Biochemist: The target is a MarR family transcriptional regulator from Atopobiaceae: MPRTARKAGDGPRRLTKTEIAILAYVGEHEGEGCSKSAIAESLGRNVKTIDRLVSALRADGLLVVEPRWAENGGQLASCYRLARAK

The starting nanobody, numbered sequentially along its chain, is: EVQLVESGGGLVQAGGSLRLSCAASGSSLDISLMGWYRQAPGKQRVVVASIDSDGEPYYSNSVKGRFTISRDNAKNTVYLQMNSLKPEDTAVYYCWLISNTPALYWGQGTQVTVSS

Folding the sequences together gives this model.
């Protein structure tokens, strides 16, 4: 019998202050190739934590990743941006 | 459905002030974050300021010290007091909010033009 609901996560999803700070950072640096490392450094957080939170924000539909490409066709570090309205 | 209604934009001389308002209507959602973005001609949208449900503000470096964000939770309204305006503040200003579901909503935008 799955009884997996936790008290912290049982109600409506509520963004943590760190997630809000990630969203604000991404919005300020939209189009500039925000990396997870840059976000982590700016917020004083571990990169692994930022990776997990960014994944959650993408799953919620709040962040979008845009791949970037070098002139030679190689893939560069991805940019993150806020999702469009609706 | 949540609708965002912006007001308070317009034309102002450099050094002047404007106050933007944005009211969220059509729902009584818990709002985790409200704020303002702006987009100058030919530029990317950038965050201007945001304010969380505890009233903690965030400001971009370009507006820190000149702009003040506030919110009225009873009216689900966010305000942006813009002082010491400069020509580089000229942009379309977009209200936005994130509800705790969460979902991101954008307003239609209001023009702010600062002349020298």
């Amino acid at each position: 019998m799955p009884r997996t609901a936790r008290k912290a996560g049982d109600g409506p999803r509520r963004l943590t202050k760190t997630e809000i700070a990630i969203l604000a950072y991404v919005g300020e640096h939209e189009g500039e190739g925000c990396s997870k490392s840059a976000i982590a450094e700016s917020l004083g957080r571990n990169v692994k934590t930022i990776d997990r939170l960014v994944s959650a924000l993408r799953a919620d539909g709040l962040l979008v990743v845009e791949p970037r490409w070098a002139e030679n066709g190689g893939q560069l570090a991805s940019c993150y941006r806020l999702a469009r309205a609706k | 459905e949540v609708q965002l209604v912006e007001s308070g934009g317009g034309l102002v001389q450099a050094g002047g002030s404007l106050r933007l308002s944005c009211a969220a209507s059509g729902s009584s959602l818990d709002i985790s974050l409200m704020g303002w973005y702006r987009q100058a001609p030919g530029k990317q949208r950038v965050v201007v300021a945001s304010i969380d449900s505890d009233g903690e503000p965030y400001y971009s470096n370009s507006v820190k010290g000149r702009f003040t964000i506030s919110r009225d939770n009873a009216k689900n309204t966010v305000y942006l007091q813009m002082n010491s305006l400069k020509p580089e503040d000229t942009a379309v200003y977009y209200c936005w909010l994130i509800s705790n579901t969460p979902a991101l909503y954008w307003g239609q935008g209001t023009q702010v033009t600062v002349s020298s």

Structural biologist: Structures and outcomes alike are computed, with each effect judged by scoring a predicted interface and nothing measured in a lab.

Biochemist: What does P102V, in the binder's CDR3, do?

Structural biologist: It is predicted to weaken binding. Pro102 nestles against the target's Arg13, Leu15, Asp60 and Leu62, whereas the valine variant cannot be placed reliably. Valine is also small and nonpolar, so the ring's shape or rigidity may matter. The starting design remains the baseline.

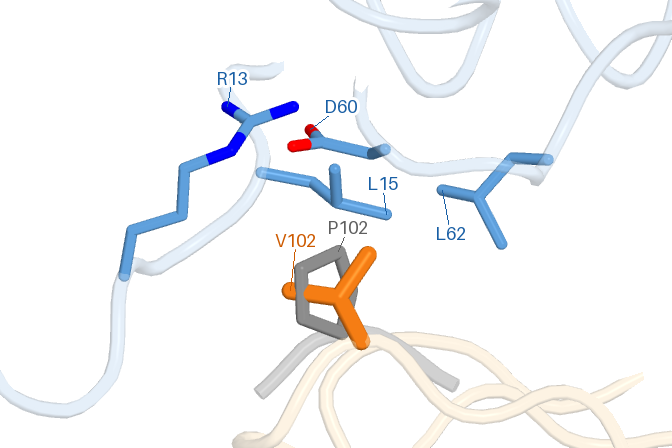
P102V, with the old side chain gray, the new one orange, and target Arg13, Leu15, Asp60 and Leu62 blue. In every panel, a dashed line is a polar contact in that particular model; only those that persist from model to model count as bonds in the text.

Biochemist: And Y58H+P102S, in CDR2 and CDR3?

Structural biologist: Predicted binding is about unchanged, so neither is kept. In a shifted pose, Ser102 hydrogen-bonds to the target's Asp60 and Arg13 backbone, and His58 to target Glu28, which Tyr58 only grazed. Serine may be tolerated, or one mutation may offset the other.

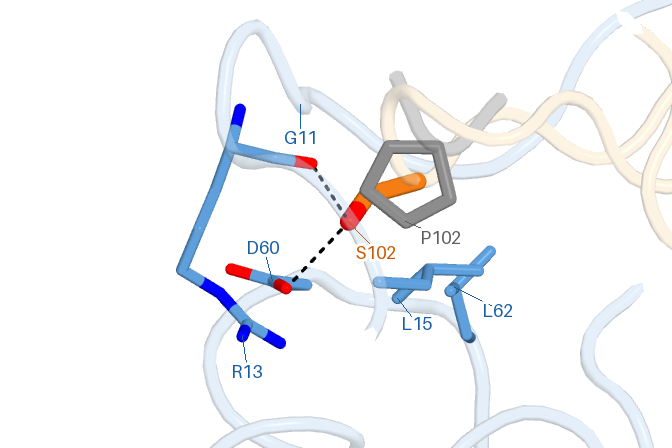
P102S near target Arg13, Leu15 and Asp60, with the old binder overlaid on the new pose.

Biochemist: What about Y58R?

Structural biologist: It is predicted to strengthen binding and becomes the baseline. Where tyrosine skimmed the target's Ala24 and Glu28, arginine lies against both and forms a salt bridge with Glu28, so a long, positive side chain seems to suit this helix. The pose also shifts, pairing binder Asp30 with target Arg14.

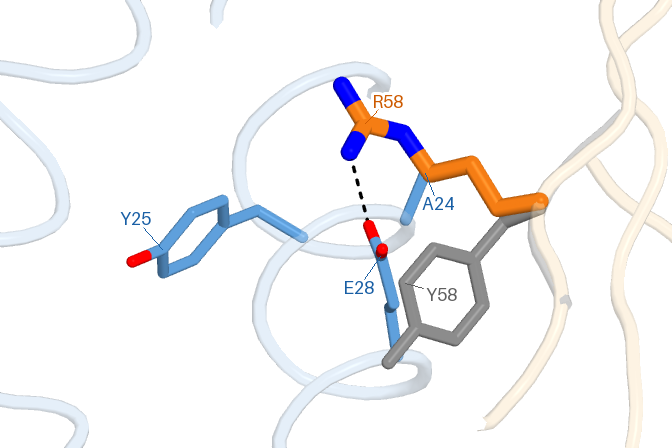
Y58R near target Ala24, Tyr25 and Glu28, with the old binder overlaid on the new pose.

Biochemist: How does W96M, in CDR3, fare?

Structural biologist: It is inferior by the score, so Trp96 stays. The broad ring rests on target Leu82, which methionine hardly reaches, probably leaving it poorly covered. Binder Leu104 also loses touch with target Ala83.

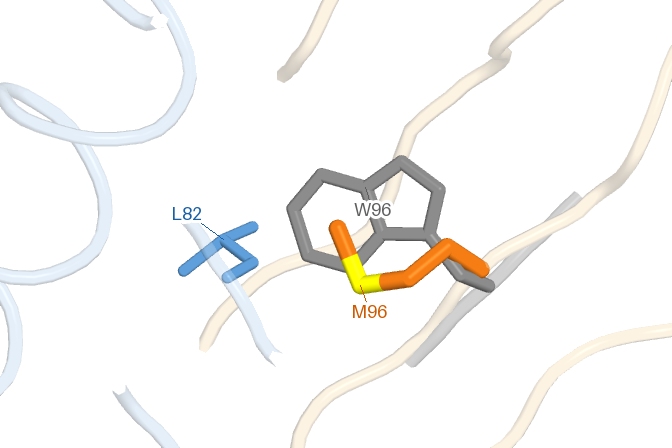
W96M beside target Leu82.

Biochemist: The next step is L33T+P102F, in CDR1 and CDR3.

Structural biologist: That variant is predicted to bind far worse and is dropped. Leu33 sat against the target's Leu23 and Ala24, and Pro102 against the patch around Leu15; now no dependable pose emerges. Threonine offers less nonpolar surface and phenylalanine may be too bulky, but their effects cannot be separated.

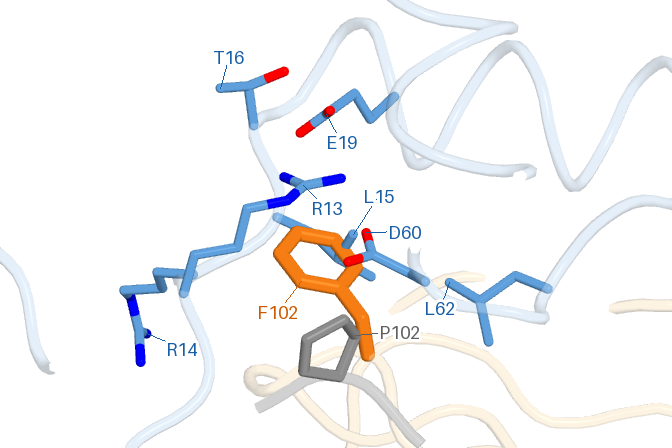
P102F overlaid on the earlier pose, near target Arg13, Leu15, Asp60 and Leu62.

Biochemist: What comes of S32G+Y59V, in CDR1 and CDR2?

Structural biologist: Together they are predicted to boost binding greatly, and both join the baseline. Gly32 gives up most of serine's contact with target Ile20, which binder Leu33 picks up. Val59, like tyrosine, only brushes target Glu28. The backbones of binder Val47 and Asn100 gain hydrogen bonds to target Glu30 and Leu15, respectively. Glycine may let CDR1 settle differently, though neither mutation can be credited alone.

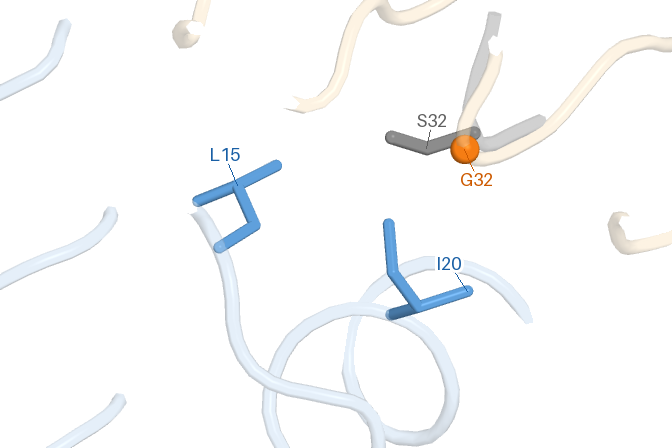
S32G beside target Leu15 and Ile20.

Biochemist: And N100L, in CDR3?

Structural biologist: It is level by the score, so Asn100 stays. Leucine adds contact with the target's Arg14 and Ile20 to no evident benefit. Both residues bond to target Leu15 backbone to backbone, which may explain the tolerance.

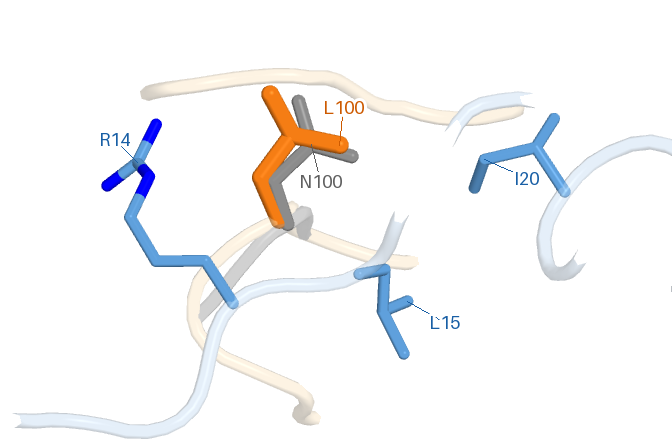
N100L beside target Arg14, Leu15 and Ile20.

Biochemist: What does G32N do?

Structural biologist: It is predicted to diminish binding sharply, so Gly32 remains. Glycine scarcely met the target, while asparagine hydrogen-bonds to the target backbone at Arg13 and Leu15. But the pose moves, and binder Leu33 leaves target Leu23 and Ala24. The new bonds apparently cannot repay the lost hydrophobic fit.

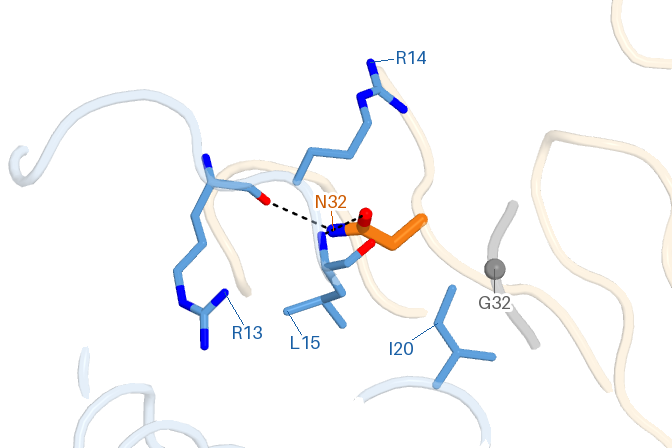
G32N among target Arg13, Arg14, Leu15 and Ile20.

Biochemist: How about D54N, in CDR2?

Structural biologist: Predicted binding is much the same, and the baseline stands. Asp54's salt bridge with target Lys17 disappears, and neutral asparagine finds no lasting partner. That bridge seems to contribute little.

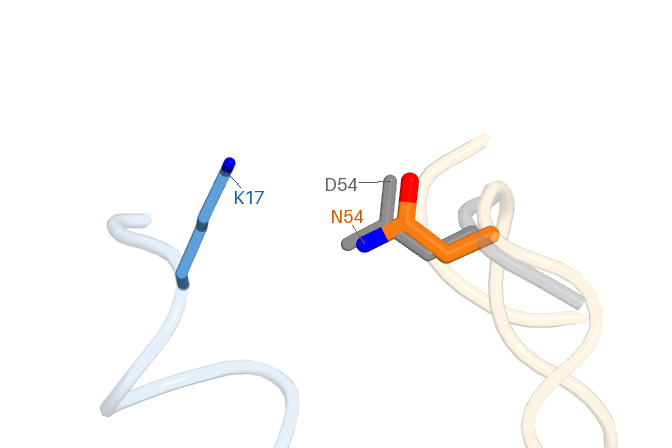
D54N beside target Lys17.

Biochemist: And D30W+N100G, in CDR1 and CDR3?

Structural biologist: The pair is predicted to weaken binding and is set aside. Trp30 leans on target Arg14 but cannot replace aspartate's salt bridge, while Gly100 retains the backbone bond to target Leu15. The cost could lie in the lost charge, a floppier CDR3, or both.

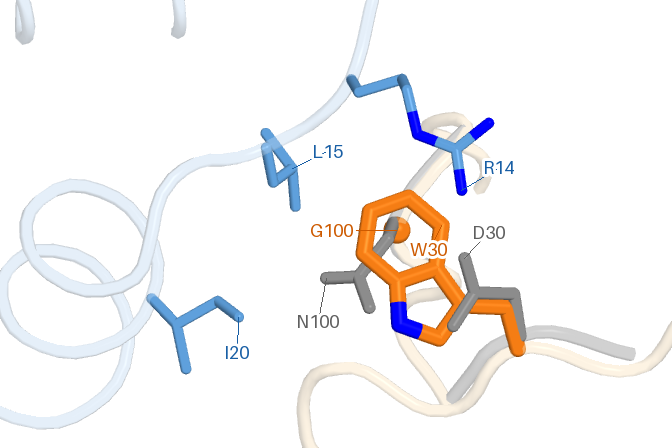
D30W+N100G near target Arg14, Leu15 and Ile20.

Biochemist: What happens with L33W?

Structural biologist: It is far inferior by the score, so Leu33 stays. Leucine fits against the target's Ile20, Leu23 and Ala24, whereas tryptophan yields no trustworthy arrangement. This hydrophobic helix face probably lacks room for the double ring.

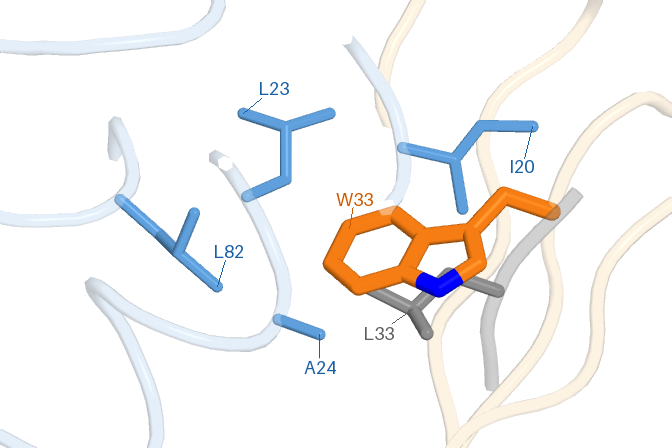
L33W near target Ile20, Leu23, Ala24 and Leu82.

Biochemist: The next step is D30I+R58Y.

Structural biologist: This design is predicted to bind much worse and is discarded. Ile30 loses the salt bridge to target Arg14. Tyr58 still touches target Glu28, but that glutamate's bridges to binder Arg58 and Lys64 are gone. This agrees with the earlier preference for arginine, though Ile30 may share the blame.

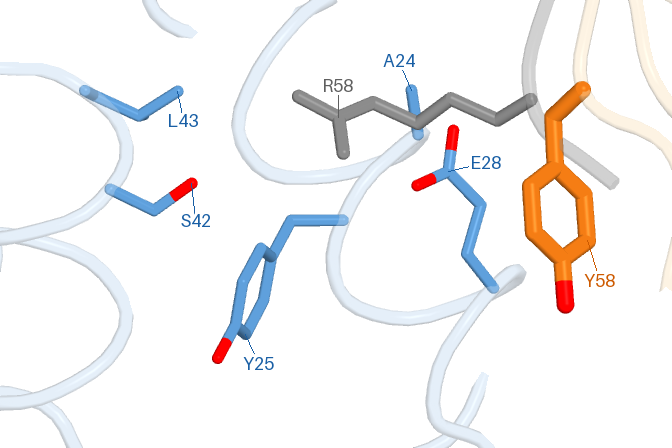
R58Y near target Ala24, Tyr25 and Glu28.

Biochemist: What about W96E+L104S, both in CDR3?

Structural biologist: They are predicted to weaken binding severely, and neither is kept. Trp96 covered target Leu82, and Leu104 lay along target Ala83 and Arg84; the variant has no reliable docking position. A charged residue and a small polar one presumably cannot supply that nonpolar packing.

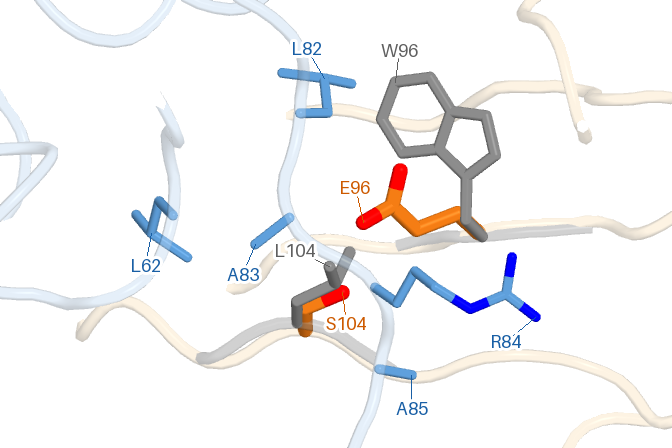
W96E+L104S overlaid on the earlier pose, near target Leu82, Ala83 and Arg84.

Biochemist: And T101I+P102D, in the same loop?

Structural biologist: The result is far inferior by the score, so the baseline holds. Ile101 reaches target Pro12, where threonine only brushed Arg13 and Arg14. Asp102 abandons proline's contacts with target Arg13, Leu15 and Asp60, and the pose shifts, taking binder Leu33 off target Leu23 and Ala24. Repulsion from Asp60 is one plausible contributor.

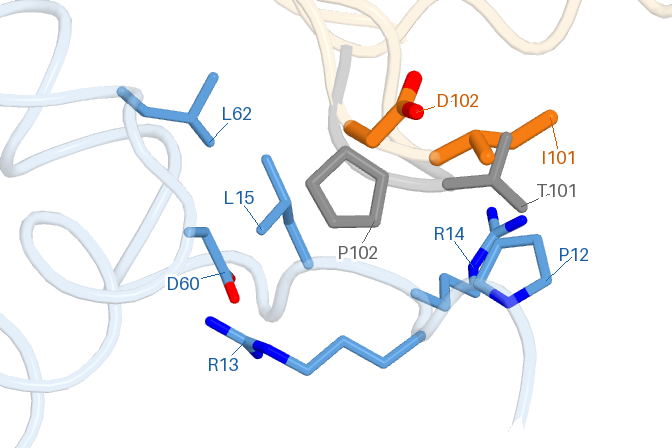
T101I+P102D near target Pro12, Arg13, Leu15, Asp60 and Leu62.

Biochemist: How does D30Y+G32P fare?

Structural biologist: It is predicted to diminish binding greatly and is dropped. Pro32 meets target Ile20 more fully than glycine did, but Tyr30 forfeits the salt bridge to target Arg14. Binder Asn100 also rearranges its bonding to target Leu15. Lost charge and a stiffened CDR1 could each be responsible.

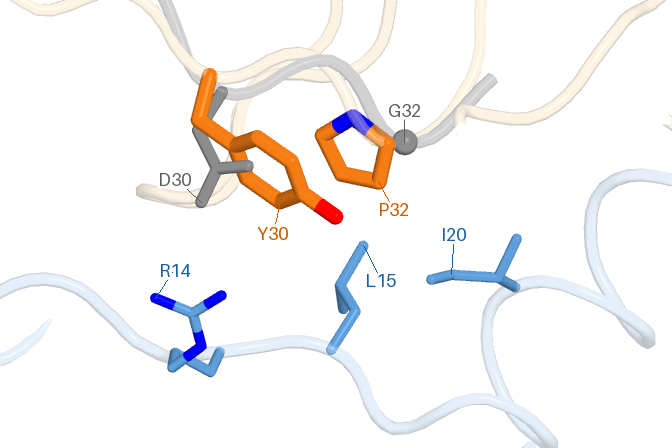
D30Y+G32P near target Arg14, Leu15 and Ile20.

Biochemist: What does L104P do?

Structural biologist: That variant is predicted to bind far worse and is not kept. Leucine rested on the target's Ala83 and Arg84, and with proline the binder's placement is uncertain. Proline has less reach and no backbone NH, so it may distort this end of CDR3.

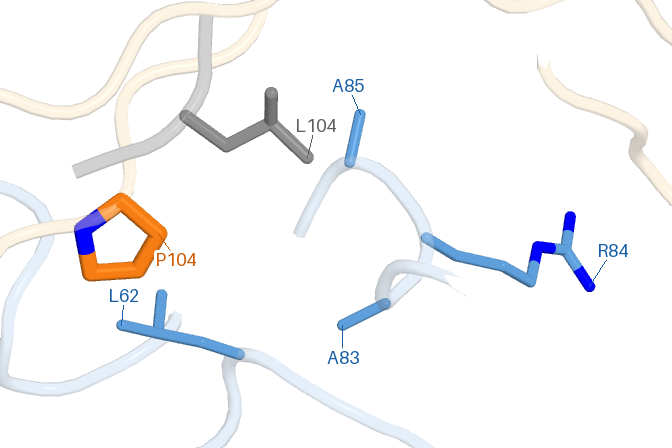
L104P near target Leu62, Ala83, Arg84 and Ala85.

Biochemist: And S50N+L104M, in CDR2 and CDR3?

Structural biologist: The pair is superior by the score, and both are kept. Ser50 hardly reached target Ala24, while Asn50 sits against it and hydrogen-bonds to the target backbone at Ala24 and Gly27. Met104 keeps leucine's contact with target Ala83 and trades Arg84 for Leu82. Asparagine's reach or methionine's flexibility may help, despite binder Leu33 losing target Ile20.

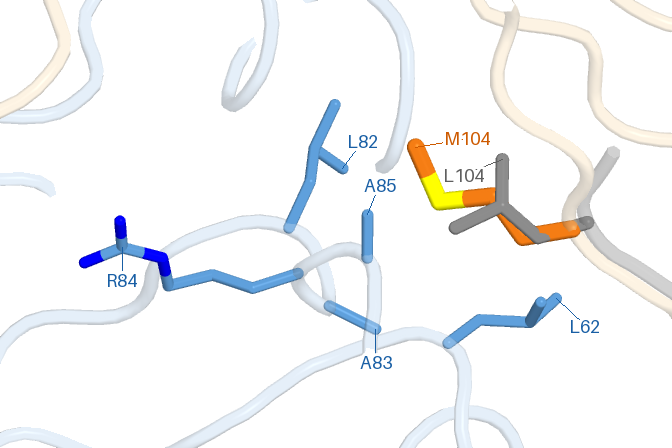
L104M near target Leu82, Ala83 and Arg84.

Biochemist: Which design is best overall?

Structural biologist: It carries S32G+S50N+Y58R+Y59V+L104M, has a confidently modelled interface, and is predicted to bind far better than the start: EVQLVESGGGLVQAGGSLRLSCAASGSSLDIGLMGWYRQAPGKQRVVVANIDSDGEPRVSNSVKGRFTISRDNAKNTVYLQMNSLKPEDTAVYYCWLISNTPAMYWGQGTQVTVSS

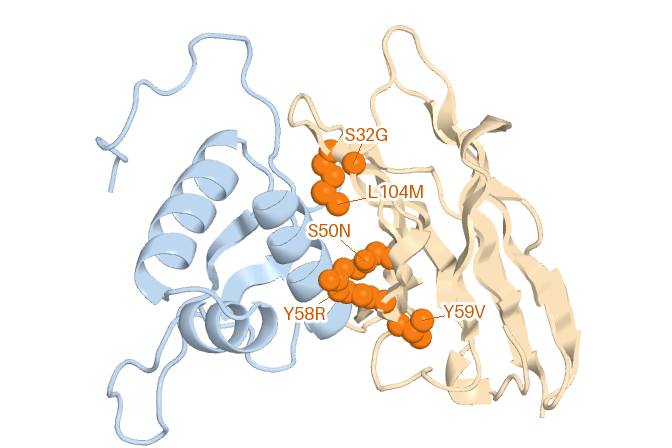
The final complex, with the target pale blue, the binder pale orange and side chains that differ from the start as orange spheres.

Biochemist: So what does this target want from a binder?

Structural biologist: The predictions favor nonpolar side chains of matching size: Leu33 on the target's Leu23 and Ala24, a broad Trp96 on its Leu82, compact Pro102 by its Leu15, and Met104 on its Leu82 and Ala83.

Around these, they favor complementary charges, most clearly binder Arg58 against target Glu28, and probably Asp30 against target Arg14. Binder position 32 does best as glycine, and Asn50 offers hydrogen bonds to the target's helix backbone, though each arrived with a partner mutation. Binder Asp54 and Asn100 each tolerate a substitution.

They disfavor great bulk at binder position 33, a slimmer side chain at 96, asparagine at 32, valine at 102 and proline at 104. Paired mutations also cast doubt on aromatic or acidic residues at 102 and polar ones at 96 and 104. Extra hydrogen bonds appear a poor trade when they displace the hydrophobic contacts.